The starting design is a 64-residue minibinder modelled against the zinc-binding region of a cytidine and deoxycytidylate deaminase from Aeromonadales. Every structure and binding outcome here comes from computation rather than experiment.

Target sequence: MTQDFIRPSKDESFMEIAQAVSMRSTCIRRRYGAVIVSKDGRIVATGYNGAPRHRANCSDLKSCLRAELKIKPGTHYELCRAVHAEANAIINGNPLDIVGGTLYLAGTDAATNKPTAQMRPCAMCERLILNAQITRVVLRDENGNLISVNPLDWDDDIVKRYEIEHQKIN

Starting binder sequence: GPSENNRRFKRLIQQAAETLYEDPSDDDEDALAEVRELVRQIFSLVLHHEFDDDLGPGYRFEYN

Here is the predicted structure of the unmutated complex.
């Protein structure tokens, strides 16, 4: 059996930065931070989830509409007041610097401040990522390990995702 | 005030990004140590200071 040699990577450093960015979030449930790195290796944009400018943040209201309505995780994100971290990073960045780049997405549980797993962005953010021409997305799995995804490999079966959502509602 | 902390946050991220860019092989221990220290400072800034939320939920970074 060969002995594995593990090296830190730039992906780990960029993900740590995304983790720190997530701490700026004003969500009282789940905080997200996104970092976009250009194809030549430069950070070109950051974003965290929070209310759009000139609207109240959930931290100021001390309430979350999705929680009050008991919305199941993974569904009906249009009921959240916040703009997602991925969307904010894409909006903030220069489109020419984003093309061909990598998006790092980190989550933090607002109650515990511990990192959380994120196996894929929400369906709407996946579409924004494709239109931004981002070619790699880096996420944490349930063990805290980094996973790398090519957005072109995401299954585009919207009907299947809708059917699964409605079956789970009962 | 809070706006200055937004600028400090951005500067620390930009410094870490520049250090990472200048070490393309990810094998310079001095560069890695500098990035770890900058990340530690970013966490400390966020944990101990207030920010101006109306400046928006993210930043654009530009380079020469």
């Amino acid at each position: 059996m060969t002995q594995d040699f593990i090296r830190p990577s730039k992906d780990e450093s960029f993900m740590e930065i995304a983790q720190a960015v997530s701490m700026r979030s004003t969500c009282i449930r789940r905080r997200y931070g996104a970092v976009i790195v250009s194809k030549d290796g430069r950070i070109v944009a950051t974003g965290y989830n929070g209310a759009p400018r000139h609207r109240a943040n959930c931290s100021d209201l001390k309430s979350c509409l999705r929680a009050e309505l008991k919305i199941k995780p993974g569904t009906h994100y249009e009921l959240c007041r916040a703009v997602h971290a991925e969307a904010n990073a894409i909006i903030n960045g220069n489109p020419l610097d984003i093309v061909g780049g990598t998006l790092y997405l980190a989550g933090t549980d607002a109650a515990t401040n511990k990192p959380t797993a994120q196996m894929r962005p929400c369906a709407m953010c996946e579409r924004l990522i494709l239109n931004a021409q981002i070619t790699r997305v880096v996420l944490r799995d349930e063990n805290g390990n980094l996973i790398s995804v090519n957005p072109l490999d995401w299954d585009d079966d919207i009907v299947k995702r809708y059917e699964i959502e409605h079956q789970k509602i009962n | 005030g809070p706006s200055e902390n937004n600028r400090r946050f951005k500067r620390l991220i930009q410094q870490a990004a520049e250090t990472l860019y200048e070490d393309p092989s990810d094998d310079d221990e001095d560069a890695l140590a500098e990035v770890r220290e900058l990340v530690r400072q970013i966490f400390s800034l966020v944990l101990h200071h207030e920010f101006d939320d109306d400046l928006g939920p993210g930043y654009r970074f530009e380079y020469n």

The binder lays two helices and a short strand against the target. On its first helix, Phe9, Ile13 and Leu20 cover a largely nonpolar surface that includes the target's Phe14, Ile17 and Val21. On its second, Ile42, Phe43 and Val46 gather around the target's Ala20 and Met23. The binder's Pro57, Tyr59 and Phe61 line up along a target strand, making backbone hydrogen bonds with Tyr48, Thr46 and Val44 respectively.

## Mutant 1: position 43

Changing phenylalanine 43 to threonine leaves computed binding about the same. From the second helix, the phenyl ring lies across the target's Gln19, Ala20 and Met23. The smaller threonine reaches only Met23, which the binder's Leu47 now also meets. The ring therefore seems dispensable, though the starting design remains the running best.

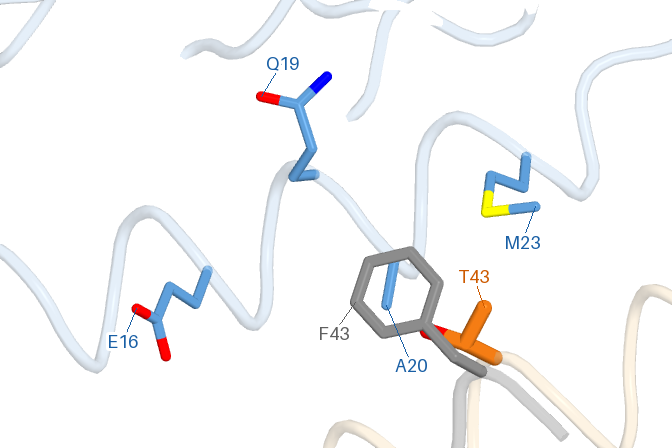
Phenylalanine 43 (gray) to threonine (orange), with the target's Glu16, Gln19, Ala20 and Met23 in blue. Here and below, any dashes link polar atoms that lie close in one sampled model; the discussion ignores those that don't recur across predictions.

## Mutant 2: position 59

With tyrosine 59 to phenylalanine, computed binding holds steady. Removing the hydroxyl from this strand residue costs a hydrogen bond to the target's Arg24, but the backbone bonds to its Thr46 survive. The binder's Asp53 also forms a salt bridge with Arg24, which may compensate. The substitution is not kept.

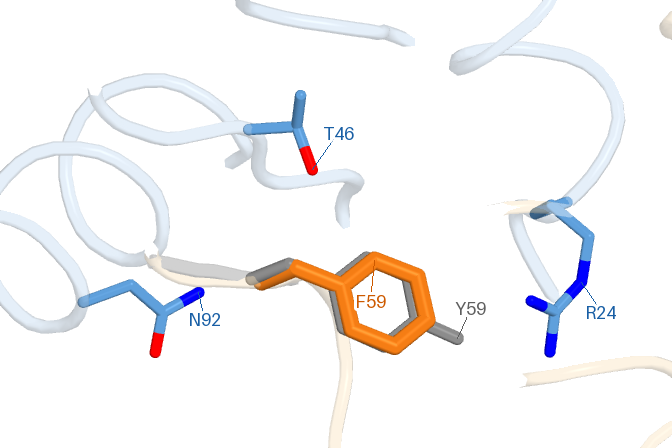
Tyrosine 59 to phenylalanine, beside the target's Arg24, Thr46 and Asn92.

## Mutant 3: position 21

Tyrosine 21 to phenylalanine, in the first helix, makes no appreciable difference to computed binding. Either ring rests against the target's Arg42, suggesting that the hydroxyl adds little. The running best keeps its tyrosine.

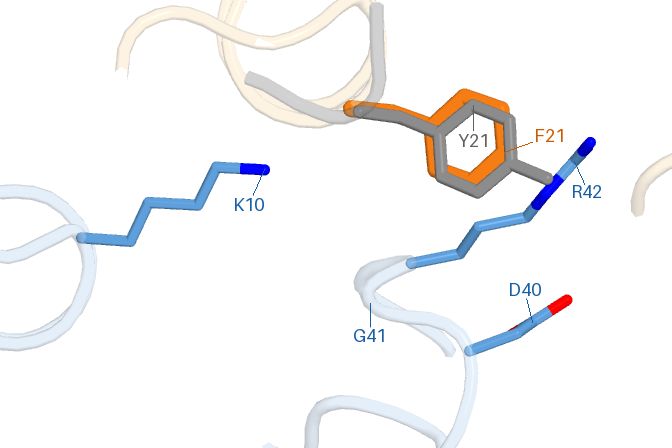
Tyrosine 21 to phenylalanine, near the target's Lys10, Asp40, Gly41 and Arg42.

## Mutant 4: positions 26, 51 and 54

This mutant combines aspartate 26 to histidine, phenylalanine 51 to glycine and aspartate 54 to leucine. Computed binding goes down sharply, and all are discarded.

These are loop positions. In the running best, Asp26 hydrogen-bonds to the backbone of the target's Lys10, Phe51 leans on the target's Arg24, and Asp54 only grazes the target's Arg53. The mutant cannot be placed reliably, so its contacts are unknown. Losing the hydrogen bond or trading a ring for flexible glycine could each hurt, but no single substitution can be blamed.

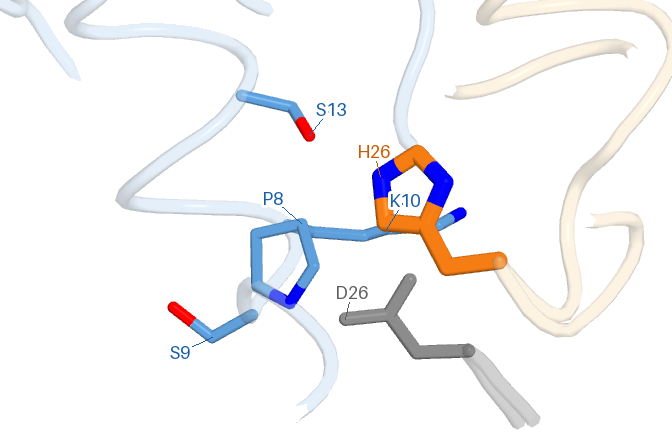
Aspartate 26 to histidine, with the target's Pro8, Ser9, Lys10 and Ser13.

## Mutant 5: positions 43, 55 and 61

Phenylalanine 43 to leucine, leucine 55 to isoleucine and phenylalanine 61 to leucine together leave computed binding level. Leu43 retains only the contact with the target's Ala20, and Ile55 preserves a backbone hydrogen bond to the target's Arg53. Leu61 loses touch with the target's Thr46 but stays against Ile43, Val44 and Ala45 on that strand, with its backbone pairing intact. These nonpolar exchanges may be tolerated because the backbone bonds persist. None is carried forward.

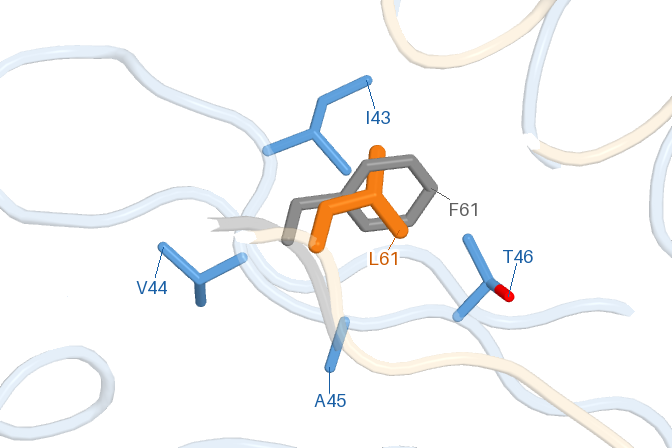
Phenylalanine 61 to leucine, along the target's Ile43, Val44, Ala45 and Thr46.

## Mutant 6: positions 32, 51 and 59

Here the substitutions are leucine 32 to glutamate, phenylalanine 51 to aspartate and tyrosine 59 to phenylalanine. Computed binding falls steeply, so the starting design stays.

No trustworthy bound arrangement emerges. Previously, Leu32 sat against the target's Pro8 and Phe51 against its Arg24. Since the change at 59 is neutral alone, suspicion falls on replacing those nonpolar side chains with carboxylates, which are costly to remove from water. Their separate effects are unresolved.

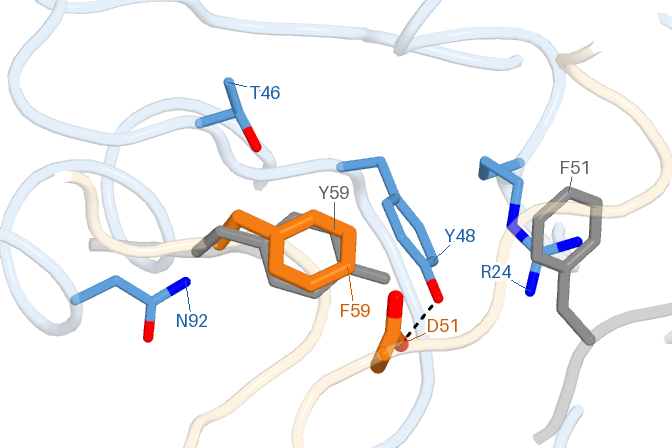
Tyrosine 59 to phenylalanine and phenylalanine 51 to aspartate, with the target's Arg24, Thr46, Tyr48 and Asn92.

## Mutant 7: position 43

On changing phenylalanine 43 to lysine, computed binding goes up. Lysine gives up the ring's contact with the target's Gln19, still lies against its Ala20 and Met23, and adds a salt bridge to its Glu16. The binder's Leu47 also meets Met23.

Lysine offers a hydrocarbon stem with a positive tip, well matched to a nonpolar patch bordered by an acid. Neither threonine nor, in a combined mutant, leucine brought a gain here, so the charge pair is the likely advantage. This mutant becomes the running best.

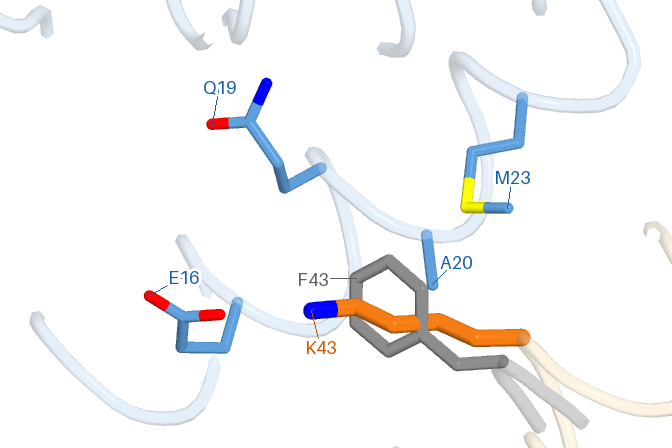
Phenylalanine 43 to lysine, among the target's Glu16, Gln19, Ala20 and Met23.

## Mutant 8: position 16

Alanine 16 to glutamine sends computed binding far down. The alanine, in the first helix, only brushes the target's Ile17, whereas glutamine presses against it. Although some contacts appear elsewhere, the binder's Ile42 and Lys43 both lose the target's Ala20, and its Asp23 loses a backbone hydrogen bond to the target's Lys10. The longer side chain probably lacks room and shifts how the helices sit. Alanine stays.

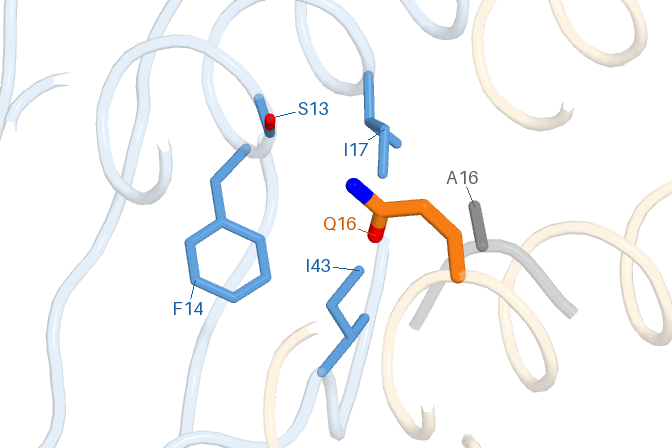
Alanine 16 to glutamine, facing the target's Ser13, Phe14, Ile17 and Ile43.

## Mutant 9: position 15

After glutamine 15 to glutamate, computed binding is essentially unchanged. Neither side chain makes lasting contact with the target from this first-helix position, so the new charge presumably sits in solvent. It is not retained.

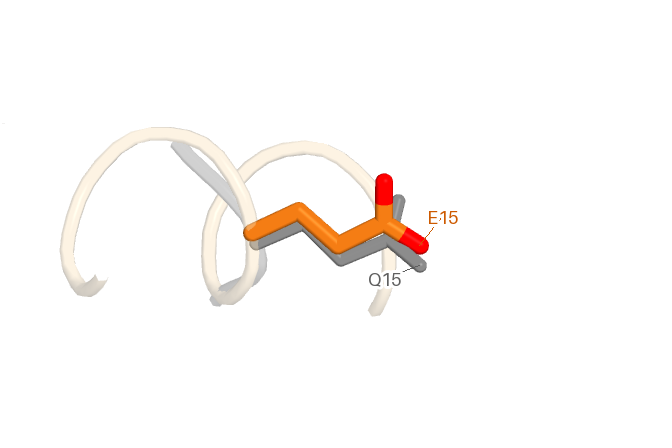
Glutamine 15 to glutamate, with no target residue near enough to be drawn.

## Mutant 10: position 54

Aspartate 54 to serine leaves computed binding where it was. The loop aspartate skims the target's Arg53 and His54, and serine skims only Arg53, as befits a peripheral position. The salt bridge from the binder's Asp53 to the target's Arg24 appears again without evident benefit, and the running best is unaltered.

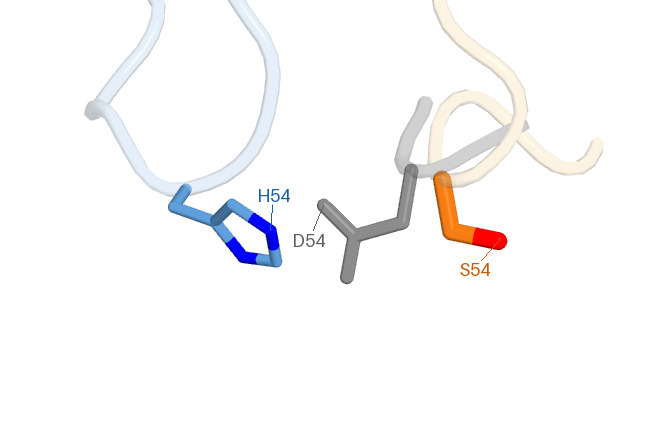
Aspartate 54 to serine, near the target's His54.

## Mutant 11: positions 23, 46 and 58

Aspartate 23 to tyrosine, valine 46 to methionine and glycine 58 to histidine come together. Computed binding goes down by a wide margin, and the set is dropped.

In the running best, the Asp23 backbone bonds to the target's Lys10, Val46 sits against the target's Met23 and Arg24, and Gly58 lies lightly along the target strand around Gly47. Each replacement is larger, making crowding plausible, but the mutant's placement is too uncertain to locate any clash.

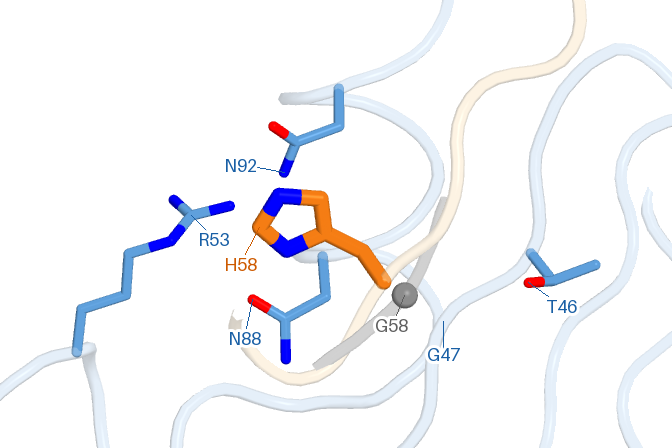
Glycine 58 to histidine, with the target's Thr46, Gly47, Arg53, Asn88 and Asn92.

## Mutant 12: position 23

Aspartate 23 to alanine raises computed binding. This loop position loses its backbone hydrogen bond to the target's Lys10 and makes only glancing contact, while the binder's nearby Asp26 gains a backbone-to-backbone bond with that lysine. The binder's Asp53 also pairs with the target's Arg24. The loop may settle more favorably, although the contacts do not fully explain the gain. Ala23 joins Lys43 in the running best.

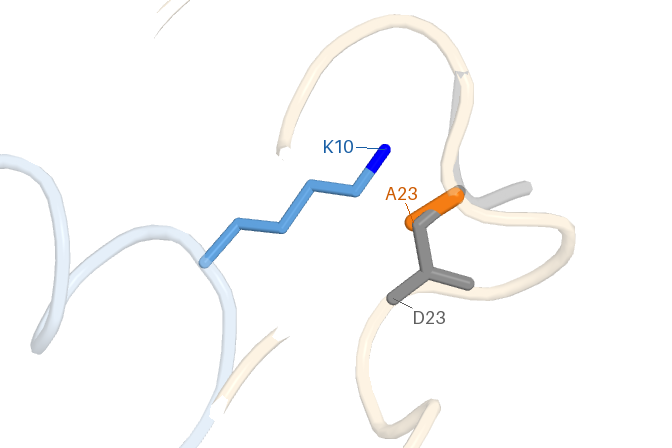
Aspartate 23 to alanine, beside the target's Lys10.

## Mutant 13: position 60

With arginine 60 to aspartate, computed binding goes down. The strand arginine lies against the target's Asn92 and hydrogen-bonds to its backbone. Aspartate instead forms a salt bridge with the target's Arg24. Meanwhile the binder's Pro57 loses its backbone bond to the target's Tyr48, Tyr59 its bond to the target's Arg24, and Ile13 its contact with the target's Ile17. The new charge pair apparently cannot repay these losses, and Arg60 is kept.

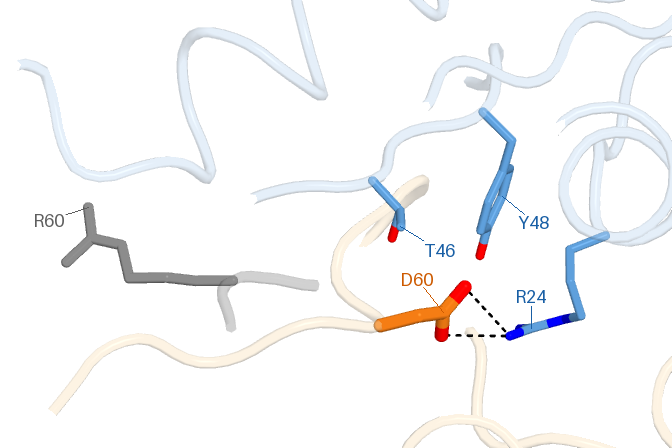
Arginine 60 to aspartate, with the old binder laid onto the new pose near the target's Arg24, Thr46 and Tyr48.

## Mutant 14: position 59

Tyrosine 59 to phenylalanine, now alongside Ala23 and Lys43, scarcely moves computed binding. As before, the hydrogen bond to the target's Arg24 disappears and the backbone bonds to its Thr46 remain. This supports the view that the hydroxyl is optional. The running best retains tyrosine.

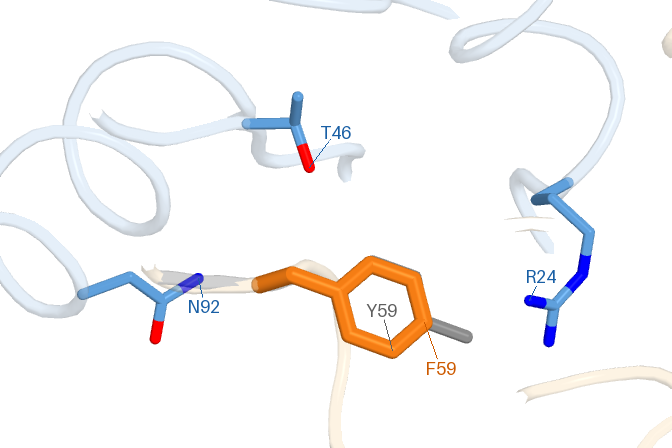
Tyrosine 59 to phenylalanine, shown with the target's Arg24, Thr46 and Asn92.

## Mutant 15: position 42

For isoleucine 42 to methionine, computed binding goes up. From the second helix, isoleucine touches the target's Ala20, while methionine reaches both Ala20 and Ile17. Its longer, unbranched chain probably fills this nonpolar space better, outweighing a lost contact between the binder's Phe61 and the target's Thr46. Met42 is carried forward.

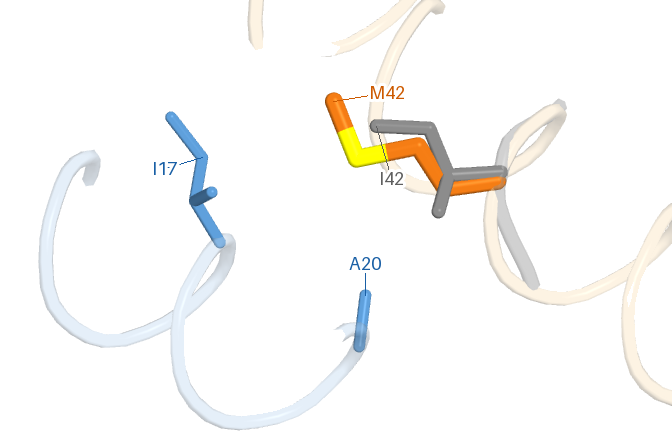
Isoleucine 42 to methionine, against the target's Ile17 and Ala20.

## Mutant 16: positions 14, 17 and 54

Glutamine 14 to arginine, alanine 17 to glycine and aspartate 54 to serine are made together. Computed binding rises, and all enter the running best.

In the first helix, position 14 has no persistent target contact before or after, and glycine at 17 weakens the contact with the target's Ile43. Ser54 stays at the rim, and was neutral alone in an earlier background. Elsewhere, the binder's Tyr21 gains contact with the target's Gly41, and its Arg60 bonds to the backbone of the target's Gly93. A small resettling may explain the gain, but no one substitution can take the credit.

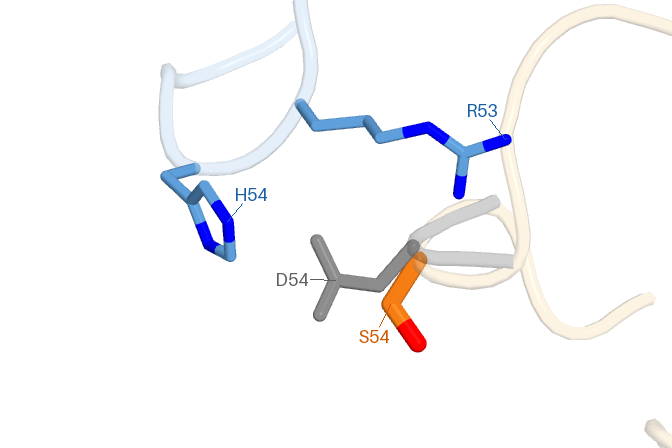
Aspartate 54 to serine, beside the target's Arg53 and His54.

## The overall best design

Mutant 16 is the overall best, with computed binding far above the start. It carries Arg14, Gly17, Ala23, Met42, Lys43 and Ser54.

Final binder sequence: GPSENNRRFKRLIRQAGETLYEAPSDDDEDALAEVRELVRQMKSLVLHHEFDDSLGPGYRFEYN

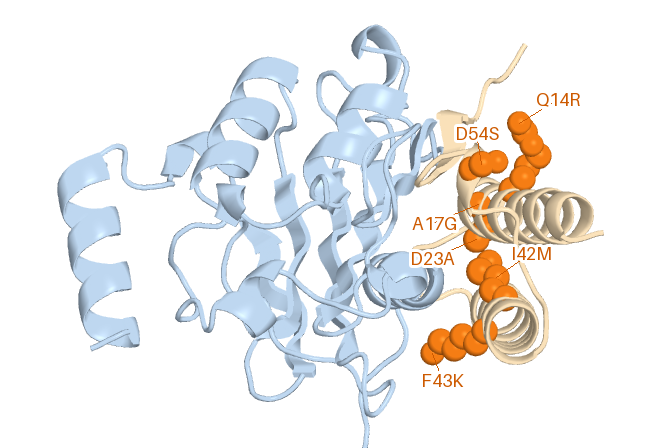
The whole final complex, with the target pale blue, the binder pale orange and the side chains that differ from the start as orange spheres.

## What this target wants

The predictions favor nonpolar cover for the target helix bearing Phe14, Ile17, Ala20 and Met23, supplied by the binder's Phe9, Ile13, Leu20, Met42 and Val46. Flexible methionine does better than isoleucine at binder position 42. At 43, the favored side chain is long and positive, able to cross the nonpolar patch and reach the target's Glu16.

They also favor keeping the backbone pairing of binder positions 57, 59 and 61 with the target strand, and arginine at 60 reaching the target's Asn92 and Gly93. Tyrosine and phenylalanine serve about equally at binder positions 21 and 59. Near the target's Lys10, the preferred binder loop has alanine at 23, with Asp26 supplying hydrogen bonds.

The predictions argue against a large side chain at binder position 16 and an acid at 60. More tentatively, because the evidence comes from combined substitutions, they favor keeping the binder's Leu32 and Phe51 nonpolar and substantial, and avoiding extra bulk at its Val46 and Gly58.